# Reading a helical binding site on FlbT, edit by edit

A lone phenylalanine, the only one in the chain, sits next to a tyrosine on a helical stretch of our target, the flagellar biosynthesis repressor FlbT from Alphaproteobacteria. The sequence used may be just one domain of the protein.

Target: MALVIDLKAGERVIIGEAVVTNGAQRTTLSIEGDVPILREKDILRPEDATTPCKRLYLAVQIMYVTGKASPLHEPYFQLAREIQLAAPSTVPLILEVNRNIIAGSYYRALKAAKRLVDYEAELTGHV

The starting design was a 63-residue helical minibinder with no confidently modelled pose on FlbT.

Starting binder: MSSERRREAEAMIEYLEKEMRSSKRDRRRKAEAGKLSPWQAEYFEQMLEMIEEAIERYRRELQ

In silico complex, binder last:
Amino acid sequence: MALVIDLKAGERVIIGEAVVTNGAQRTTLSIEGDVPILREKDILRPEDATTPCKRLYLAVQIMYVTGKASPLHEPYFQLAREIQLAAPSTVPLILEVNRNIIAGSYYRALKAAKRLVDYEAELTGHV
Amino acid sequence: MSSERRREAEAMIEYLEKEMRSSKRDRRRKAEAGKLSPWQAEYFEQMLEMIEEAIERYRRELQ
Repeated sequence: MALVIDLKAGERVIIGEAVVTNGAQRTTLSIEGDVPILREKDILRPEDATTPCKRLYLAVQIMYVTGKASPLHEPYFQLAREIQLAAPSTVPLILEVNRNIIAGSYYRALKAAKRLVDYEAELTGHV
Repeated sequence: MSSERRREAEAMIEYLEKEMRSSKRDRRRKAEAGKLSPWQAEYFEQMLEMIEEAIERYRRELQ
């Protein structure tokens, strides 16, 4: 199956473990293979992971890009526990992330982690 | 505690108890299929502990 993506000038995308930066012209890529792809808008940089949920997202992002959960297992659970203790209502989303990690469905785990980040923003926005 | 908040806590406990049973069943199926690695077993253990802690916390809110 081929995935077709359009890249803006200068846009960065992670393909596999490589960071690919587009040149000065908009271009279209057709990618064949079962490889992780992470568009620039979905990339969370370490310096931007300023909340517990964003740090959890970053851990899952690494699992997705590398295809490996085992090296991140302990830091991931420390973050998940911190989040749960602060806001028990987050547990259903954390469970969804956990189930997908166990299944090796890292893209789906990343999407669930994004929803957790969004939920965190809603909690802090209700003042 | 408001009646609405009490009902929400009770619903969350019921959901979490259902999820705990589902997770134990999934772990059992993977173990029986020979597909439960040591890191996955640790992952299930940590997840079940998180569920139990969440249930306990909601129950304390109801007391």

Every structure and every shift in binding described here was predicted by computer, and none was checked by measurement. A script chose the edits, building each candidate on the best design so far, called the current lead. Edits always refer to binder residues, and because they came in pairs, an outcome belongs to the pair.

## 1. E53L+Y58F

With E53L+Y58F made, the binder was predicted to grip FlbT about as tightly as the starting design. Both edits made helix 2 more hydrophobic, removing a charge and a hydroxyl. Neither design had a reliable pose, so there were no contacts to compare, and the start remained the current lead.

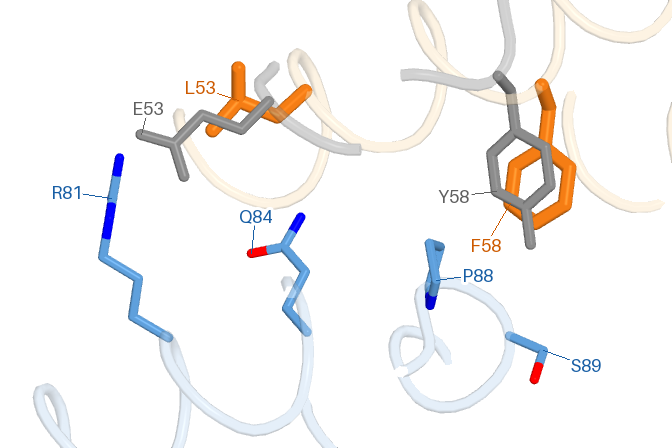
E53L+Y58F near target R81, Q84, P88 and S89, with old side chains in gray, new ones in orange and target residues in blue. Here and below, any dashes link polar atoms that lie close in one sampled model; the description keeps to bonds found in a majority of the models.

## 2. K30P+R57K

Predicted affinity after K30P+R57K stood below that of the current lead. The pose stayed uncertain, so contacts could not explain the drop. R57K kept a positive charge on helix 2, while K30P put proline, which lacks a backbone amide hydrogen, into helix 1 and may have disturbed it.

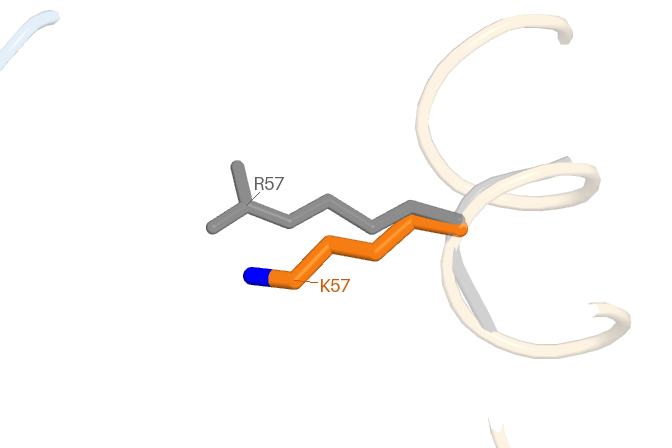
R57K, with the old binder overlaid on the new pose and no target residue near enough to draw.

## 3. A54G+Y58E

In the A54G+Y58E variant, modelled recognition of FlbT was poorer than in the current lead. Again no pose could be trusted. Glycine tends to loosen a helix, and glutamate replaced an aromatic ring with a charge, so a less stable helix 2 was one possible cause.

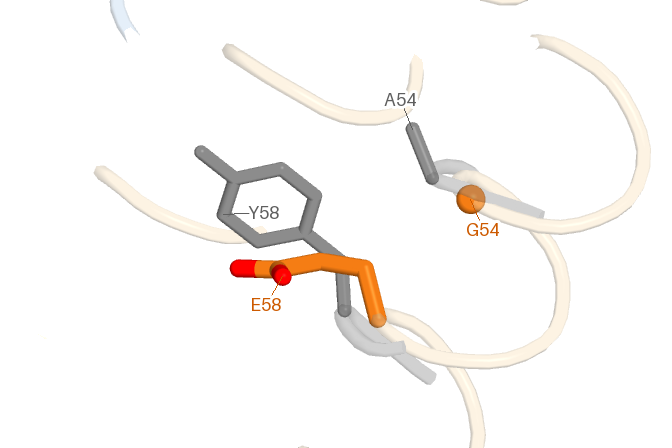
A54G+Y58E, with the old binder overlaid on the new pose and no target residue within drawing range.

## 4. E42R+A54S

The predicted affinity of E42R+A54S, set against the current lead, came out ahead. A defined pose emerged, in which R42 on helix 2 formed a salt bridge with target E74 and S54 just grazed target Q84 and V91. Reversing the charge at 42 plausibly turned repulsion into attraction, although the serine may also have contributed. This candidate became the current lead.

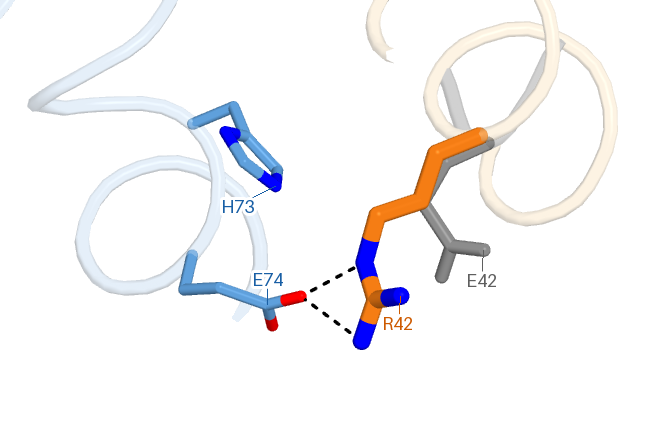
E42R beside target H73 and E74.

## 5. L16P+I51A

The change was L16P+I51A, and the predicted hold on FlbT was much looser. In the current lead, L16 on helix 1 brushed target V91 and L95, and I51 on helix 2 rested against L95. The variant had no dependable pose. Proline probably strained helix 1, while alanine offered less hydrophobic surface to L95.

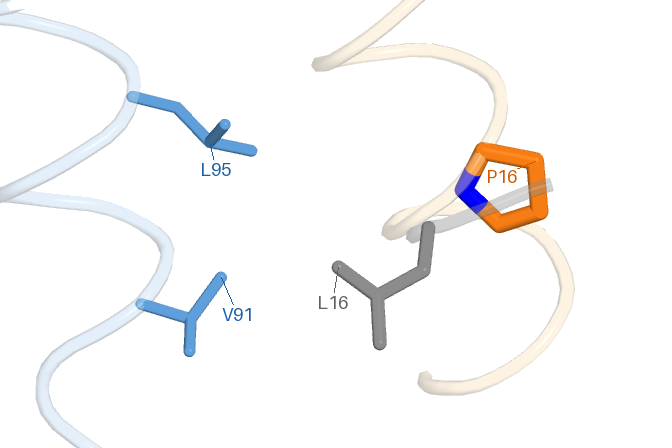
L16P near target V91 and L95, with the variant overlaid on the earlier pose.

## 6. Y15W+M50I

Once Y15W+M50I was made, the binder was expected to grip far more tightly than the current lead. On helix 1, Y15 had touched target P92, and the larger W15 covered both P92 and L95. On helix 2, M50 had lain against target A80, Q84 and I94, its backbone hydrogen-bonded to Q84. I50 instead nestled against Q84, V91 and L95. Both new side chains thus reached L95, suggesting better burial of this hydrophobic patch.

Elsewhere, binder Y43 gained a hydrogen bond to target H73, Q46 to the backbone of F77, and E53 to Q84. Binder E19 left L95, W39 left A69, and R57 lost its bond to the L85 backbone. Both edits were carried forward.

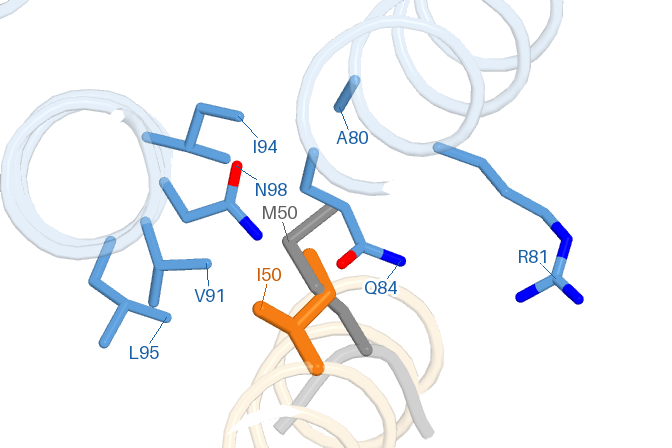
M50I among target A80, R81, Q84, V91, I94, L95 and N98.

## 7. Y43A+Q46G

Computed affinity after Y43A+Q46G fell far below that of the current lead. Binder Y43 had hydrogen-bonded to target H73 and fitted among H73, Y76, F77, I101 and I102, whereas alanine reached only F77 and I102. Q46 had leaned on F77 and bonded to its backbone and to N98, but glycine made no lasting contact. Fresh packing by binder W39, M47 and I50 apparently could not replace the lost ring and amide.

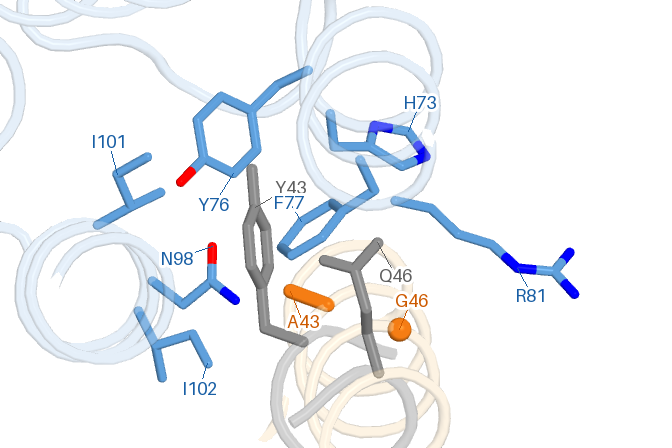
Y43A+Q46G facing target H73, Y76, F77, R81, N98, I101 and I102.

## 8. Q46R+M47L

In the Q46R+M47L variant, predicted recognition was far poorer than in the current lead. Q46 had engaged target F77 and N98, and M47 had lain against L95 and N98, but now the pose became unreliable. Arginine may have been repelled by nearby target R81, and branched leucine may have fitted less well than flexible methionine.

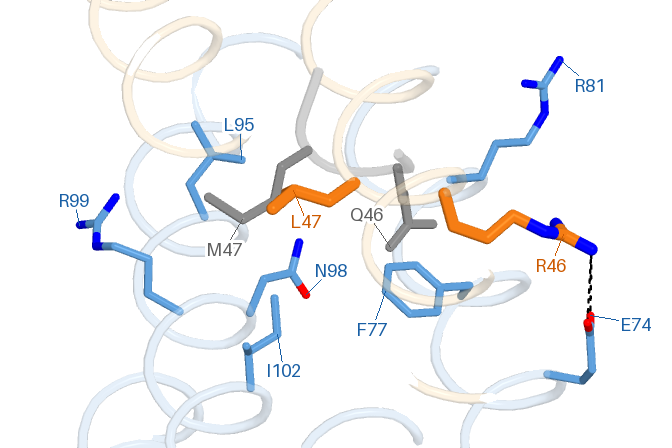
Q46R+M47L with target E74, F77, R81, L95, N98, R99 and I102.

## 9. L16R+E53D

Set against the current lead, L16R+E53D came out far behind in predicted affinity. No trustworthy pose remained. Arginine brought a charge to a position bordering hydrophobic target V91 and L95, and the shorter aspartate may have been unable to keep the hydrogen bond from binder E53 to target Q84.

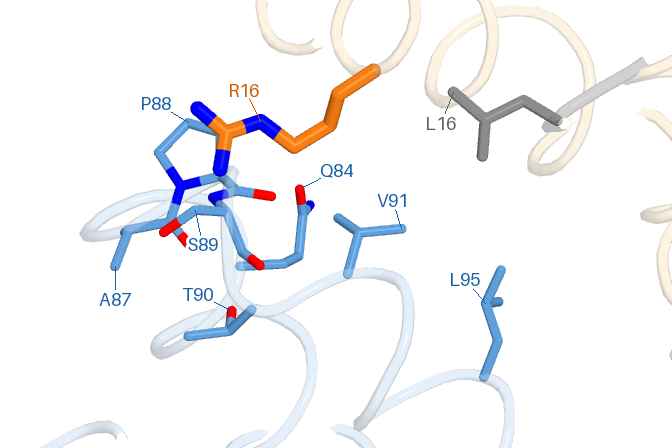
L16R near target Q84, P88, V91 and L95, with the variant overlaid on the earlier pose.

## 10. W39H+R57W

The edits were W39H+R57W, and the modelled hold was much looser. Binder W39 had pressed against target H73, while the smaller histidine only skimmed S70. W57 kept the contact with target P88 but lost arginine's hydrogen bond to Q84. Bonds from binder Y43 to H73 and from E53 to Q84 also vanished. R42 settled against H73 and the I50 backbone bonded to Q84, seemingly too little to compensate.

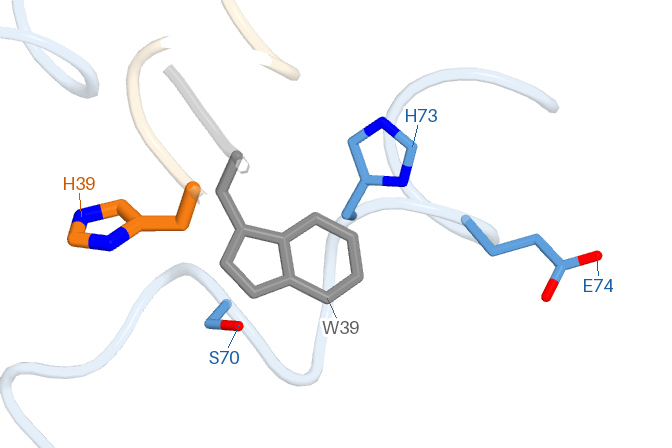
W39H beside target S70, H73 and E74.

## 11. W39Q+Q40L

With W39Q+Q40L in place, the binder was predicted to grip far more loosely than the current lead. Q39 still touched target H73, though without tryptophan's broad ring. Binder Q40 had hydrogen-bonded to the backbone of target I102, and leucine could only rest against that residue. The contacts looked similar, so the loss probably lay in their quality: less surface and a missing hydrogen bond.

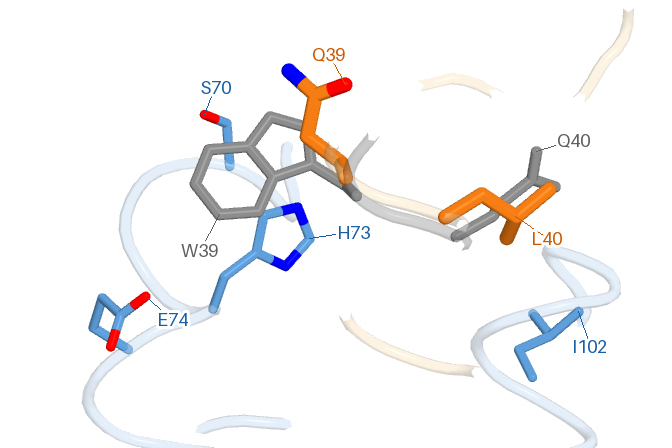
W39Q+Q40L with target S70, H73, E74 and I102.

## 12. Q46E+M47E

Predicted affinity after Q46E+M47E stood above that of the current lead. E46 stayed against target F77 and traded glutamine's hydrogen bonds to the F77 backbone and N98 for one to H73 and a salt bridge with R81. E47 kept methionine's packing on target L95 and now hydrogen-bonded to N98. Glutamate likely suited both spots because it carries a charged tip on a short hydrocarbon stem.

The neighbors adjusted too. Binder W39 moved from H73 to A69 and S70, Y43 switched its hydrogen bond from H73 to the A69 backbone, and R42 left F77. This candidate became the current lead.

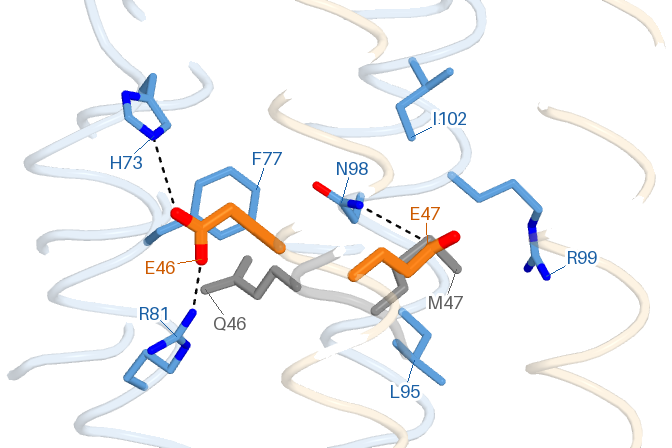
Q46E+M47E facing target H73, F77, R81, L95, N98, R99 and I102.

## 13. E19F+R57Y

In the E19F+R57Y variant, computed recognition was about equal to that of the current lead. Binder E19, by now back against target L95, gave way to a ring touching both L95 and R99. Y57 stayed on target P88 but lost arginine's hydrogen bonds to the Q84 and L85 backbone. Gain and loss may have cancelled, or neither mattered much. The edits were not kept.

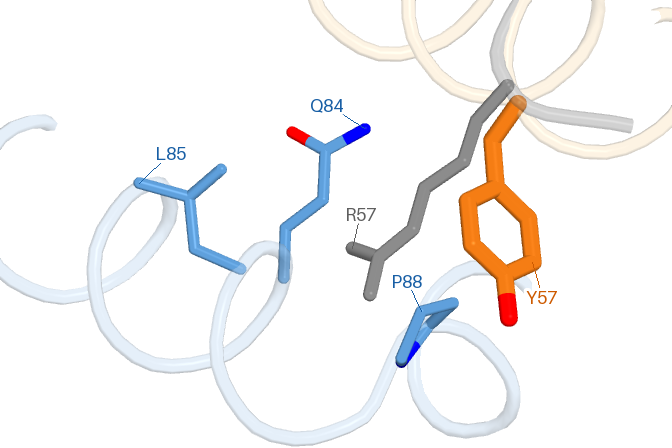
R57Y near target Q84, L85 and P88.

## 14. L16W+R57L

The modelled affinity of L16W+R57L came out behind that of the current lead. Where binder L16 had grazed the target, W16 spread over V91, P92 and L95, but its neighbor W15 lost L95, perhaps through crowding. L57 touched target P88 without arginine's backbone bonds, and binder S54 gained a hydrogen bond to Q84. More contact at one position did not add up to a better prediction.

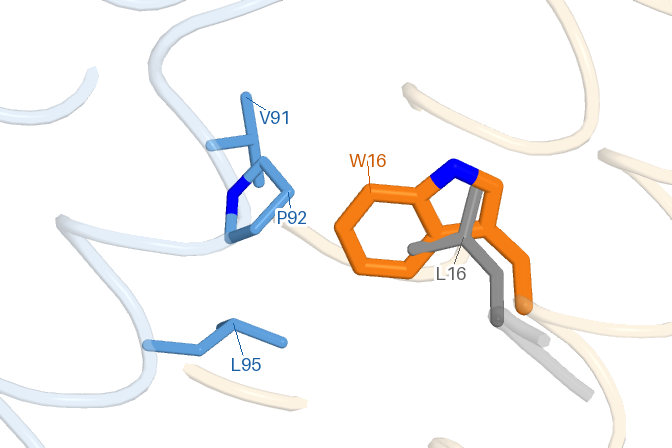
L16W against target V91, P92 and L95.

## 15. L16M+I51F

This time the change was L16M+I51F, and the expected hold was far looser. M16 rested on target V91, and F51, like the isoleucine before it, on L95. Binder R57 gained contact with L85, but hydrogen bonds from E46 to target H73 and from the I50 backbone to Q84 disappeared. The bulkier ring may have nudged helix 2, though these contacts hardly explained so large a drop.

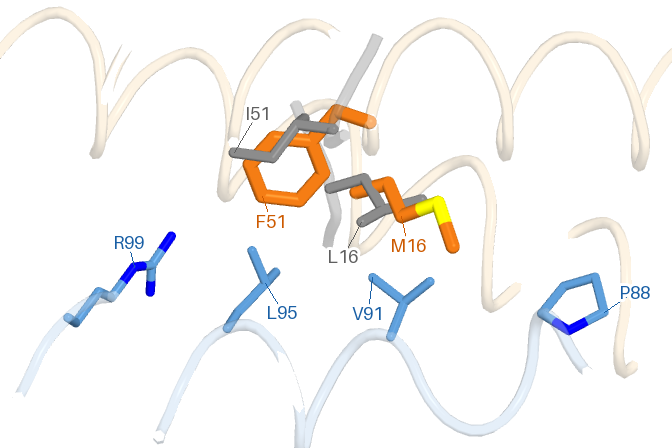
L16M+I51F with target P88, V91, L95 and R99.

## 16. L16I+E47V

Once L16I+E47V was made, the predicted grip was far looser than that of the current lead. The pose could no longer be assigned with confidence. Valine could not supply the hydrogen bond from binder E47 to target N98, and both new residues branch close to the backbone, which helices tolerate less well.

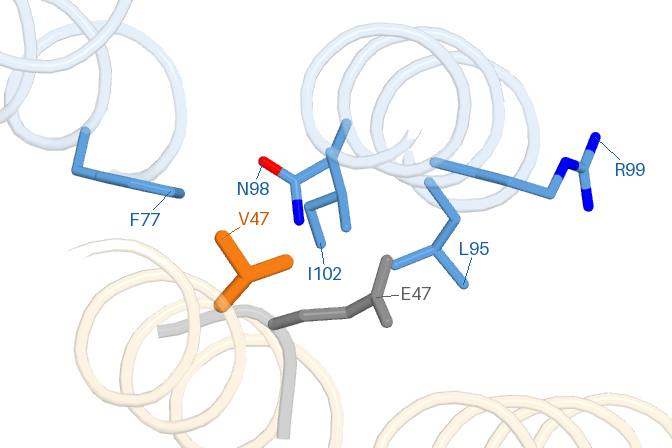
E47V near target F77, L95, N98, R99 and I102, with the variant overlaid on the earlier pose.

## What FlbT wants from a binder

The best design overall was candidate 12, carrying Y15W+E42R+Q46E+M47E+M50I+A54S. It had a confidently modelled interface and was predicted to bind far better than the start.

Final binder: MSSERRREAEAMIEWLEKEMRSSKRDRRRKAEAGKLSPWQARYFEEELEIIEESIERYRRELQ

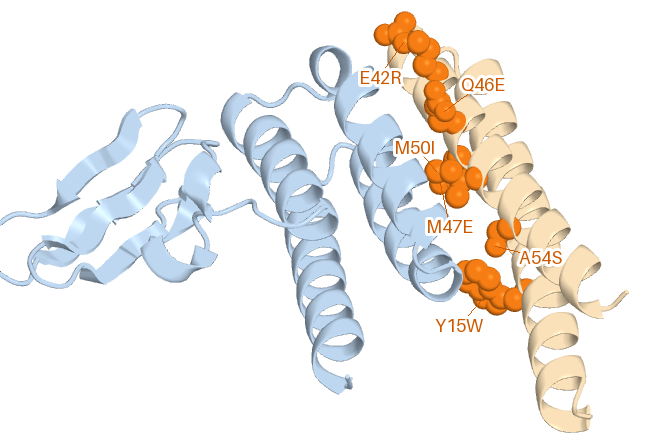
The final complex, with the target in pale blue, the binder in pale orange and side chains that differ from the start as orange spheres.

The predictions favored an interface carried mainly by helix 2, with large aromatics at one end. Binder Y43 sat among target H73, Y76, F77, I101 and I102, while W39 covered A69, S70, I101 and I102. Beside them, F44 touched I102 and Q40 bonded to its backbone. R42 ended up hydrogen-bonded to S70, so its early salt bridge with E74 was not a fixed feature.

In the middle, the models favored acidic side chains: binder E46 and E49 paired with target R81, and E47 bonded to N98. Hydrophobic residues surrounded them, with I50 against F77 and R81, I51 against L95, and W15 from helix 1 over P92 and L95. At the far end, R57 bonded to the Q84 and L85 backbone, although tyrosine was tolerated there alongside E19F.

The predictions argued against shrinking binder W39 or Y43, placing a positive charge at 46, resizing I51, or putting proline or glycine into the helices. Every candidate that replaced L16 also fared worse, despite its light contact with the target. Each of those edits had a partner, so these cautions are inferences about single positions drawn from pairs.